# Shaping a nanobody around a helix methionine

A methionine projects from a helix of the target, an ABM domain-containing protein from Sphingobium, and the starting nanobody gathers three side chains around it. All complexes here are predicted, and each effect on binding is judged from those models, not measured.

Target: MSALSGRRIAGDHFVIYVRFTLNPGMREAYLALVKPVLEGIASDPLCKTTIVHTDDENPDDIVLYEIWEGTRERFMREETVKPYRADYARTLPSLLAKPAEAHWLRPTAEWYSAMLPTDGPA

Starting nanobody: QVQLVETGGGLVQPGGSLRLSCTASGFTSSYSAMTWYRQAPGKQRELVAVILVVLGLTNYTDSVRGRFTISRDNTKNMVYLQMNSLKPEDTAVYYCNVGGSDSWGQGTQVTVSS

Folding the sequences together gives this model.
């Protein structure tokens, strides 16, 4: 498939979207709390990408966008019980001002820039 | 130490509804997920539903999808299983569990019969 068609549907991946609204001033505490989880999943080949966002208009919000290979069932059975998540699961509720907003998403199409460099930096 | 108590079982006619409850005491926040399992006579224990504790995301075995709903009351450390459109094949002892724990409750019997 040529790069000009540019559109692909990722059939064996799922996305976890989550928005946390933290109690005021808790951003640094959250980042410290999540760091061991991010380090743990970085060695997991099924975690394709995890992006941690701040929200410029909502300074107490954190948004995670996670792309995983495989099934929701495997994730919930195997990943959620990893030891490096234990402190996170125990402590995170105390940092939240309201319940997390979370969704299972399914990628249906994606586009990539056709102008990617083919040589190193100029 | 986590302790689990299941309640809400009973005898119901096909098409009926029941709401099961799981009360967890001890270290429930140290687990990422809470699950409902069931075991029918002569069968192995099977997973029915799971909820991620903080995120609230859920998943279900195919035979109950659309009929059962798992939920959690964050303020009370309680997890529920709302069972609608019950069928005779749902007859079983239902257990809750926290992910990664060897702790099990006594279970609650659900019997669906006309």

That methionine is Met76. The binder's CDR2 loop covers it and reaches neighboring target strands, while CDR1 lies near the target's Arg90. Numbering is sequential along each chain, not by an antibody scheme. Mutated residues are always the binder's, and the residues they touch are the target's. Each mutant is built on the reference, the best design so far, and compared with it.

## The helical rim and the strands

We begin with glutamate in place of Ser30, which rests against Arg90. This mutation yields a binder predicted to be equivalent to the reference, which stays. Glu30 keeps no steady contact: an acid near an arginine does not guarantee a salt bridge.

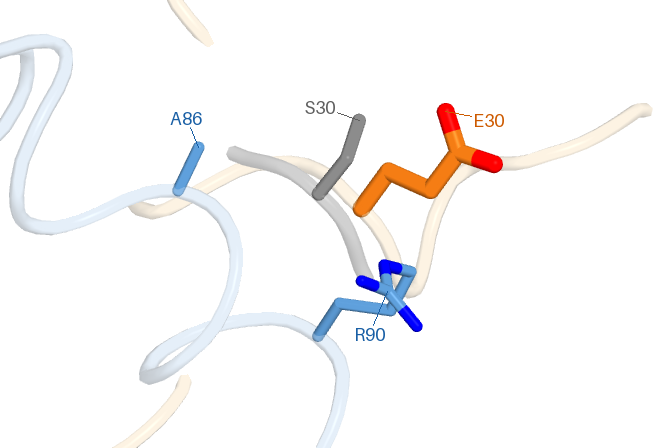
Glutamate in place of Ser30 near Ala86 and Arg90, with the old side chain gray, the new one orange and target residues blue. Throughout, dashed lines are the polar contacts of just the one model drawn; the text counts only contacts that most of the models share.

Next comes tyrosine in place of Leu57, which lies against Ala102, His103 and Trp104, with aspartate in place of Gly99, which has no stable partner. The predicted consequence is greatly weakened binding. No reliable bound arrangement emerges. Tyrosine may be too bulky for the strand surface, but the aspartate could also be responsible.

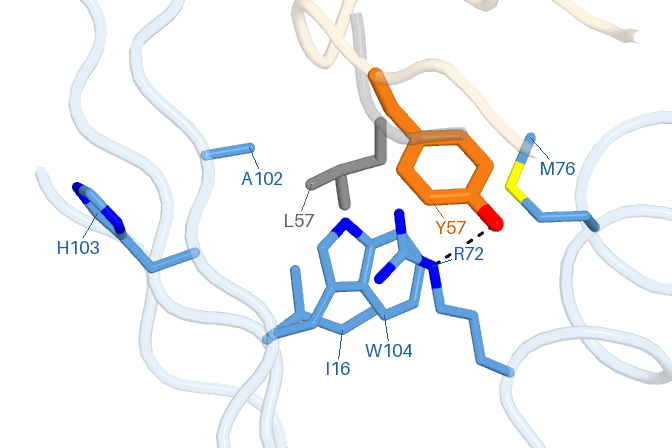
Tyrosine in place of Leu57, with the target's Ala102, His103 and Trp104.

Now take leucine in place of Ser32, which only grazes Thr80 and Ala89. Against the target, this mutant is a predicted improvement and becomes the reference. Leu32 settles against Thr80, Arg85 and Ala89. Its longer, nonpolar side chain probably buries helical surface that serine could hardly reach.

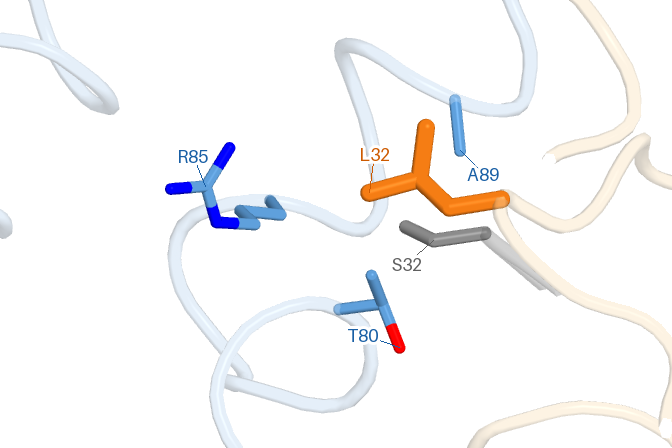
Leucine in place of Ser32, with the target's Thr80, Arg85 and Ala89.

Consider valine in place of both Ala33, which brushes Met76 and Thr80, and Gly100, which brushes Val81. Should these mutations be adopted, the target is expected to be held more weakly, so the reference stands. Val33 and the binder's Leu52 gain contact with Thr80, but Val100 finds no steady partner and Leu32 loses Arg85. The added bulk may shift a fit that was already close.

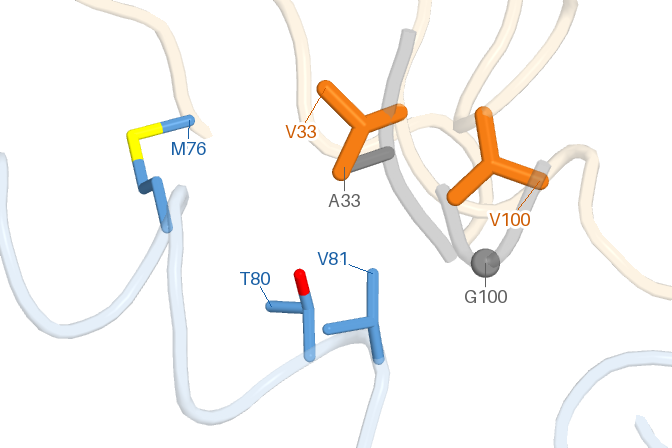
Valine in place of Ala33 and Gly100, near the target's Met76, Thr80 and Val81.

## The backbone link to the target's Trp104

The next mutant has aspartate in place of Ser29, which contacts Arg90, and leucine in place of Thr58, whose backbone hydrogen-bonds to Trp104. Together they yield a looser predicted binder. Leu58 keeps the hydrogen bond, while Asp29 merely skims Ala89. Either mutation could carry the cost.

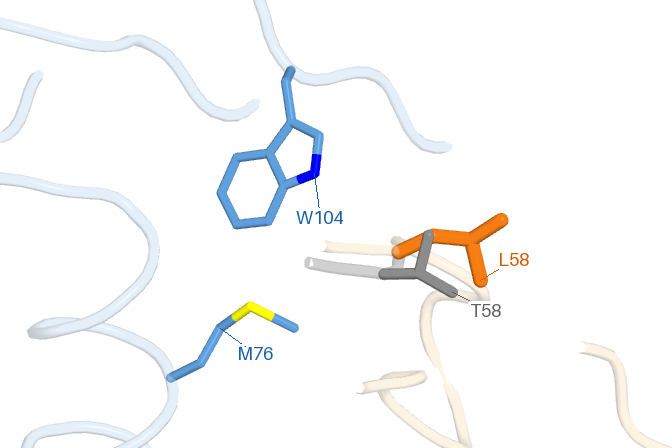
Leucine in place of Thr58, with the target's Met76 and Trp104.

Another pairs serine in place of Thr58, the partner of Trp104, with methionine in place of Ile51, which lightly touches Met76. The modelled consequence is weakened binding. Both contacts persist, so they do not explain the result. Threonine and isoleucine are β-branched residues that favor extended backbone, and losing either might loosen CDR2.

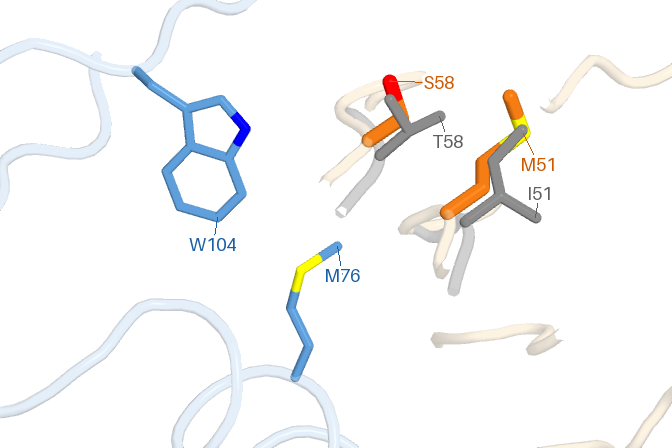
Serine in place of Thr58 and methionine in place of Ile51, near the target's Met76 and Trp104.

## Around the target's Met76 and Arg77

Now try asparagine in place of Leu52, which sits against Met76. The prediction is a large regression from the reference, with no dependable placement on the target. The two side chains are similar in size, so the likely problem is a polar amide set against a hydrophobic methionine.

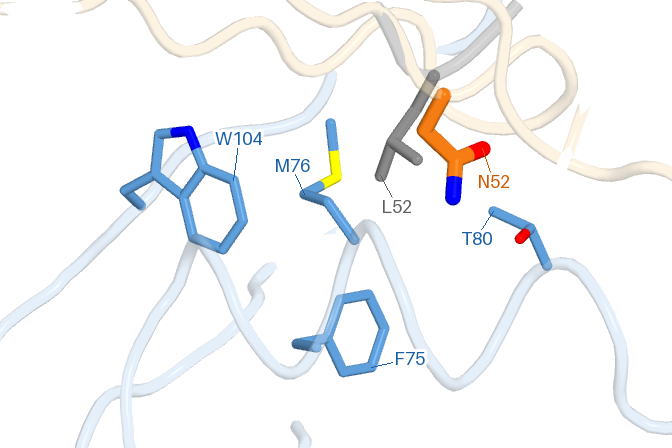
Asparagine in place of Leu52, with the target's Phe75, Met76, Thr80 and Trp104.

Serine in place of Leu52 comes with methionine in place of Ile51, changing both a firm and a faint contact with Met76. With these, the target is expected to be held far more weakly. The binder's position becomes uncertain. A small, polar serine would plausibly leave Met76 uncovered, though its effect is not separated from that of Met51.

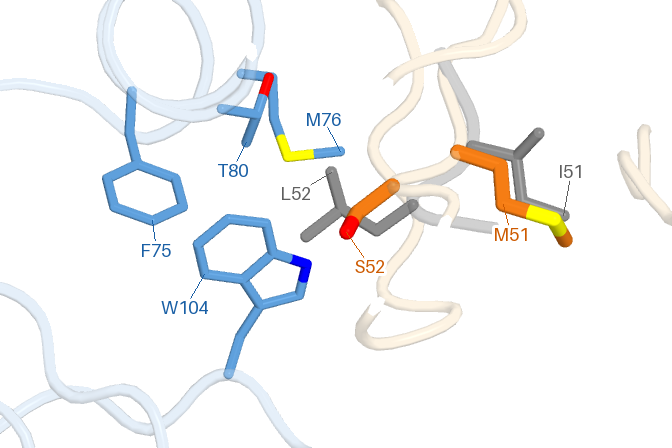
Serine in place of Leu52 and methionine in place of Ile51, near the target's Phe75, Met76, Thr80 and Trp104.

Next we put methionine in place of Ser29, which touches Arg90, and threonine in place of Asn59, which flanks Met76. This yields a predicted binder on a par with the reference, and neither is kept. Thr59 holds Met76 and adds Glu73, and the binder's Ser30 gains Ala89, but Met29 has no lasting contact. Gains and losses may cancel.

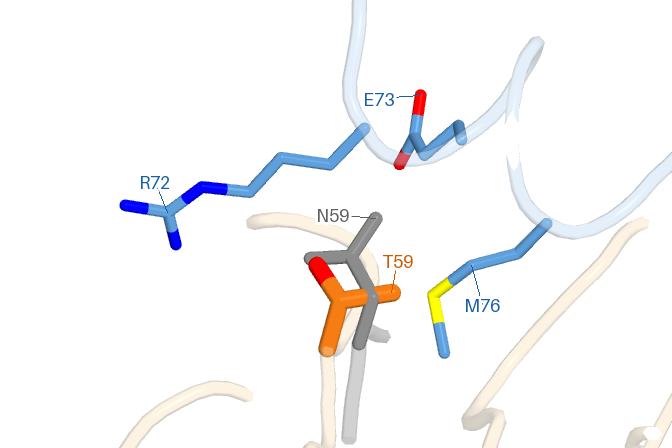
Threonine in place of Asn59, with the target's Arg72, Glu73 and Met76.

In CDR3, take glutamate in place of Gly99, which just reaches Val81. The computed consequence is preserved binding, and the reference stays. Glu99 lies against Arg77. The charges are complementary, but the cost of stripping water from them may offset the attraction.

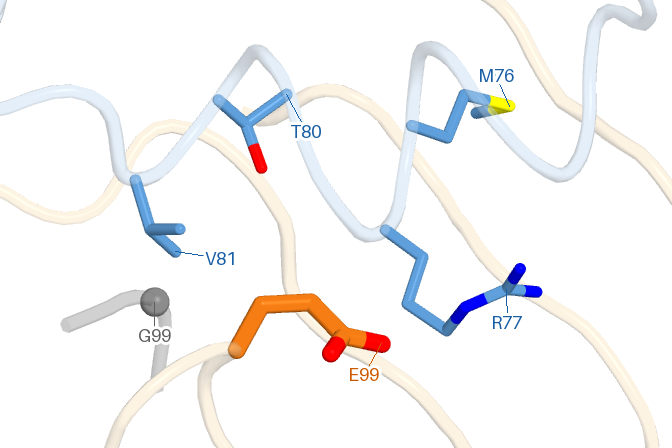
Glutamate in place of Gly99, with the target's Met76, Arg77, Thr80 and Val81.

Then comes phenylalanine in place of Leu52, the neighbor of Met76. This mutant is predicted to fall far behind the reference, and it finds no convincing binding mode. Since polar replacements also fare poorly, the position seems to need leucine's shape as well as its hydrophobicity; a rigid ring may not fit.

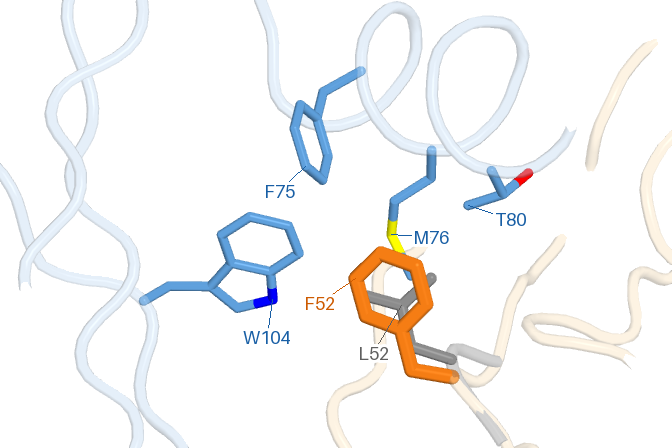
Phenylalanine in place of Leu52, with the target's Phe75, Met76, Thr80 and Trp104.

## The three loops across the helices and strands

Combine glycine in place of Ser30, which now only brushes Ala89 and Arg90, with glutamate in place of Gly99, which brushes Val81. With both adopted, the target is expected to be held more tightly, and this mutant becomes the reference. Gly30 keeps the same faint contacts, Glu99 meets Arg77, and the binder's Arg65 no longer sits close to the like-charged target residue Arg72. Because Glu99 alone changes little, glycine appears to contribute, by itself or with the glutamate, perhaps by letting CDR1 relax.

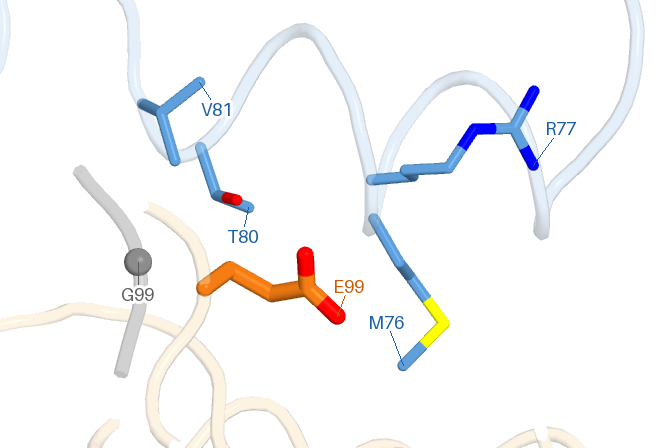
Glutamate in place of Gly99, shown with the target's Arg77, Thr80 and Val81.

On the strand side, we put proline in place of Leu55, which nestles against Val18, Phe20 and Ala102, along with glutamine in place of Asn59, beside Met76. The pair yields a far looser predicted binder, with no trustworthy complex to inspect. Proline would both shorten the hydrophobic reach and constrain the loop, although glutamine may share the blame.

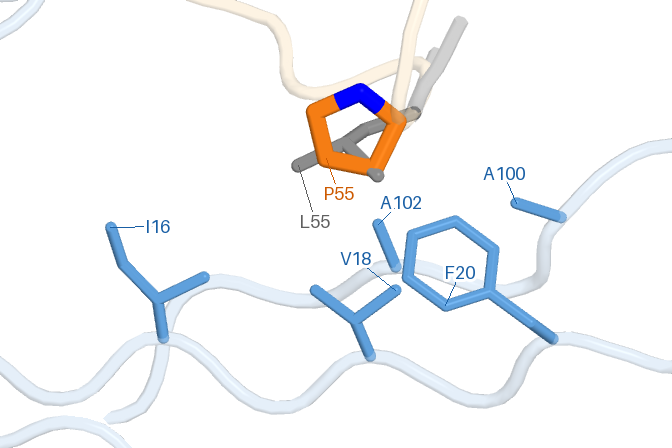
Proline in place of Leu55, with the target's Val18, Phe20 and Ala102.

Next is glycine in place of both Thr58, hydrogen-bonded to Trp104, and Asn59, which contacts Met76. The predicted consequence is sharply weakened binding, and the models settle on no clear arrangement. Glycine can still make a backbone hydrogen bond, but two in a row may leave the segment too flexible while removing a side chain from Met76.

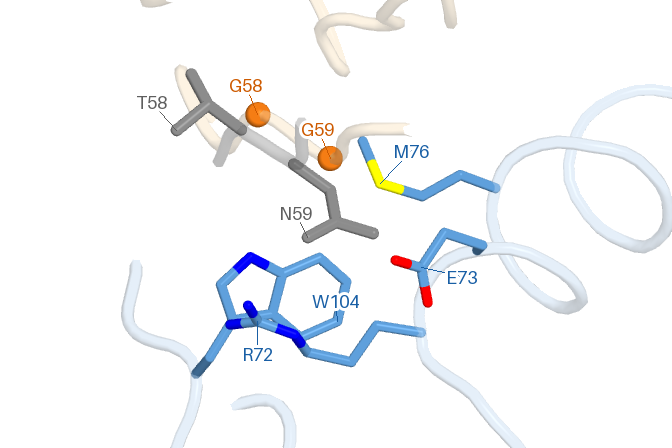
Glycine in place of Thr58 and Asn59, near the target's Arg72, Glu73, Met76 and Trp104.

Now take histidine in place of Ser29, which at this point skims Ala86, Ala89 and Arg90, with isoleucine in place of Val50, which leans on Met76. The prediction is an improvement, and both mutations enter the reference. Ile50 stays on Met76, His29 only grazes Arg90, and the binder's Ala33 loses contact with Thr80. Isoleucine's extra carbon may fill space beside the methionine, but the contacts show no clear gain and neither mutation is tested alone.

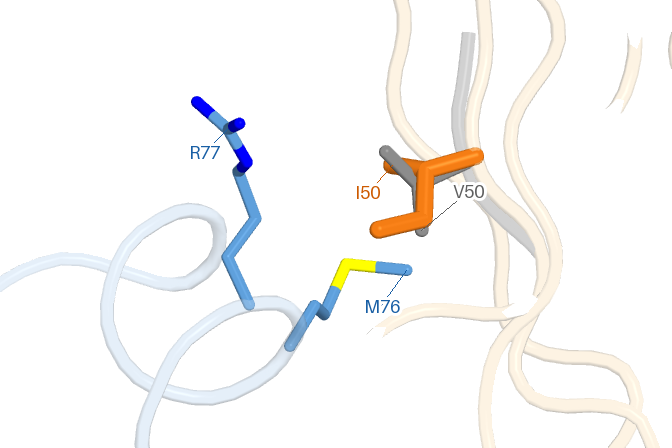
Isoleucine in place of Val50, with the target's Met76 and Arg77.

Consider lysine in place of Leu52, against Met76, and alanine in place of Leu55, against Val18, Phe20 and Ala102. Should these be adopted, the target is expected to be held much more weakly. No credible complex forms in the models. One mutation brings charge to a nonpolar contact and the other shrinks a hydrophobic side chain, so both may hurt.

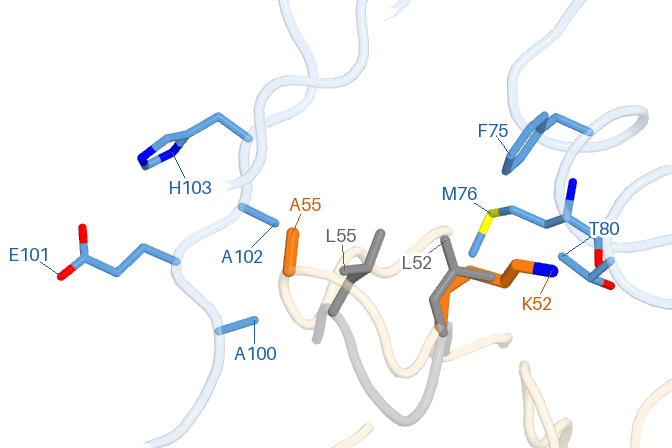
Alanine in place of Leu55 and lysine in place of Leu52, laid onto the earlier design's pose near the target's Phe75, Met76, Thr80 and Ala102.

## What the target asks of a binder

The best design overall carries His29, Gly30, Leu32, Ile50 and Glu99. It is predicted to bind far better than the starting nanobody, though confidence in its modelled interface is only moderate.

Final nanobody: QVQLVETGGGLVQPGGSLRLSCTASGFTHGYLAMTWYRQAPGKQRELVAIILVVLGLTNYTDSVRGRFTISRDNTKNMVYLQMNSLKPEDTAVYYCNVEGSDSWGQGTQVTVSS

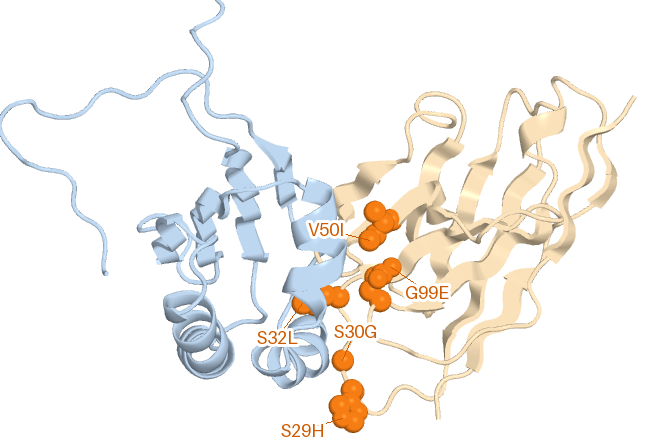
The final complex, with the target pale blue, the binder pale orange and side chains that differ from the start as orange spheres.

The predictions favor an aliphatic CDR2. The binder's Ile50 and Leu52, flanked by Asn59, cover the target's Met76. Val54 meets Leu92, Leu55 fits against Val18, Phe20 and Ala102, and Leu57 lies along Ala102 to Trp104. Thr58 supplies the backbone hydrogen bond to Trp104, and every mutant that replaces it fares worse, though each carries a second mutation.

In CDR1, the models favor leucine at 32 to reach the target's Thr80, Arg85 and Ala89, the only gain from a lone mutation. Positions 29 and 30 need little direct contact, and acids there show no benefit. The target's Arg77 accepts a salt bridge from Glu99, with a hydrogen bond from framework Tyr37 and packing from Leu47, although the glutamate alone brings no predicted gain.

Above all, the predictions argue against polar or aromatic replacements for Leu52. Less directly, since the evidence comes from paired mutations, they discourage shortening Leu55, enlarging Leu57, placing glycines at 58 and 59, and adding bulk at 33 and 100.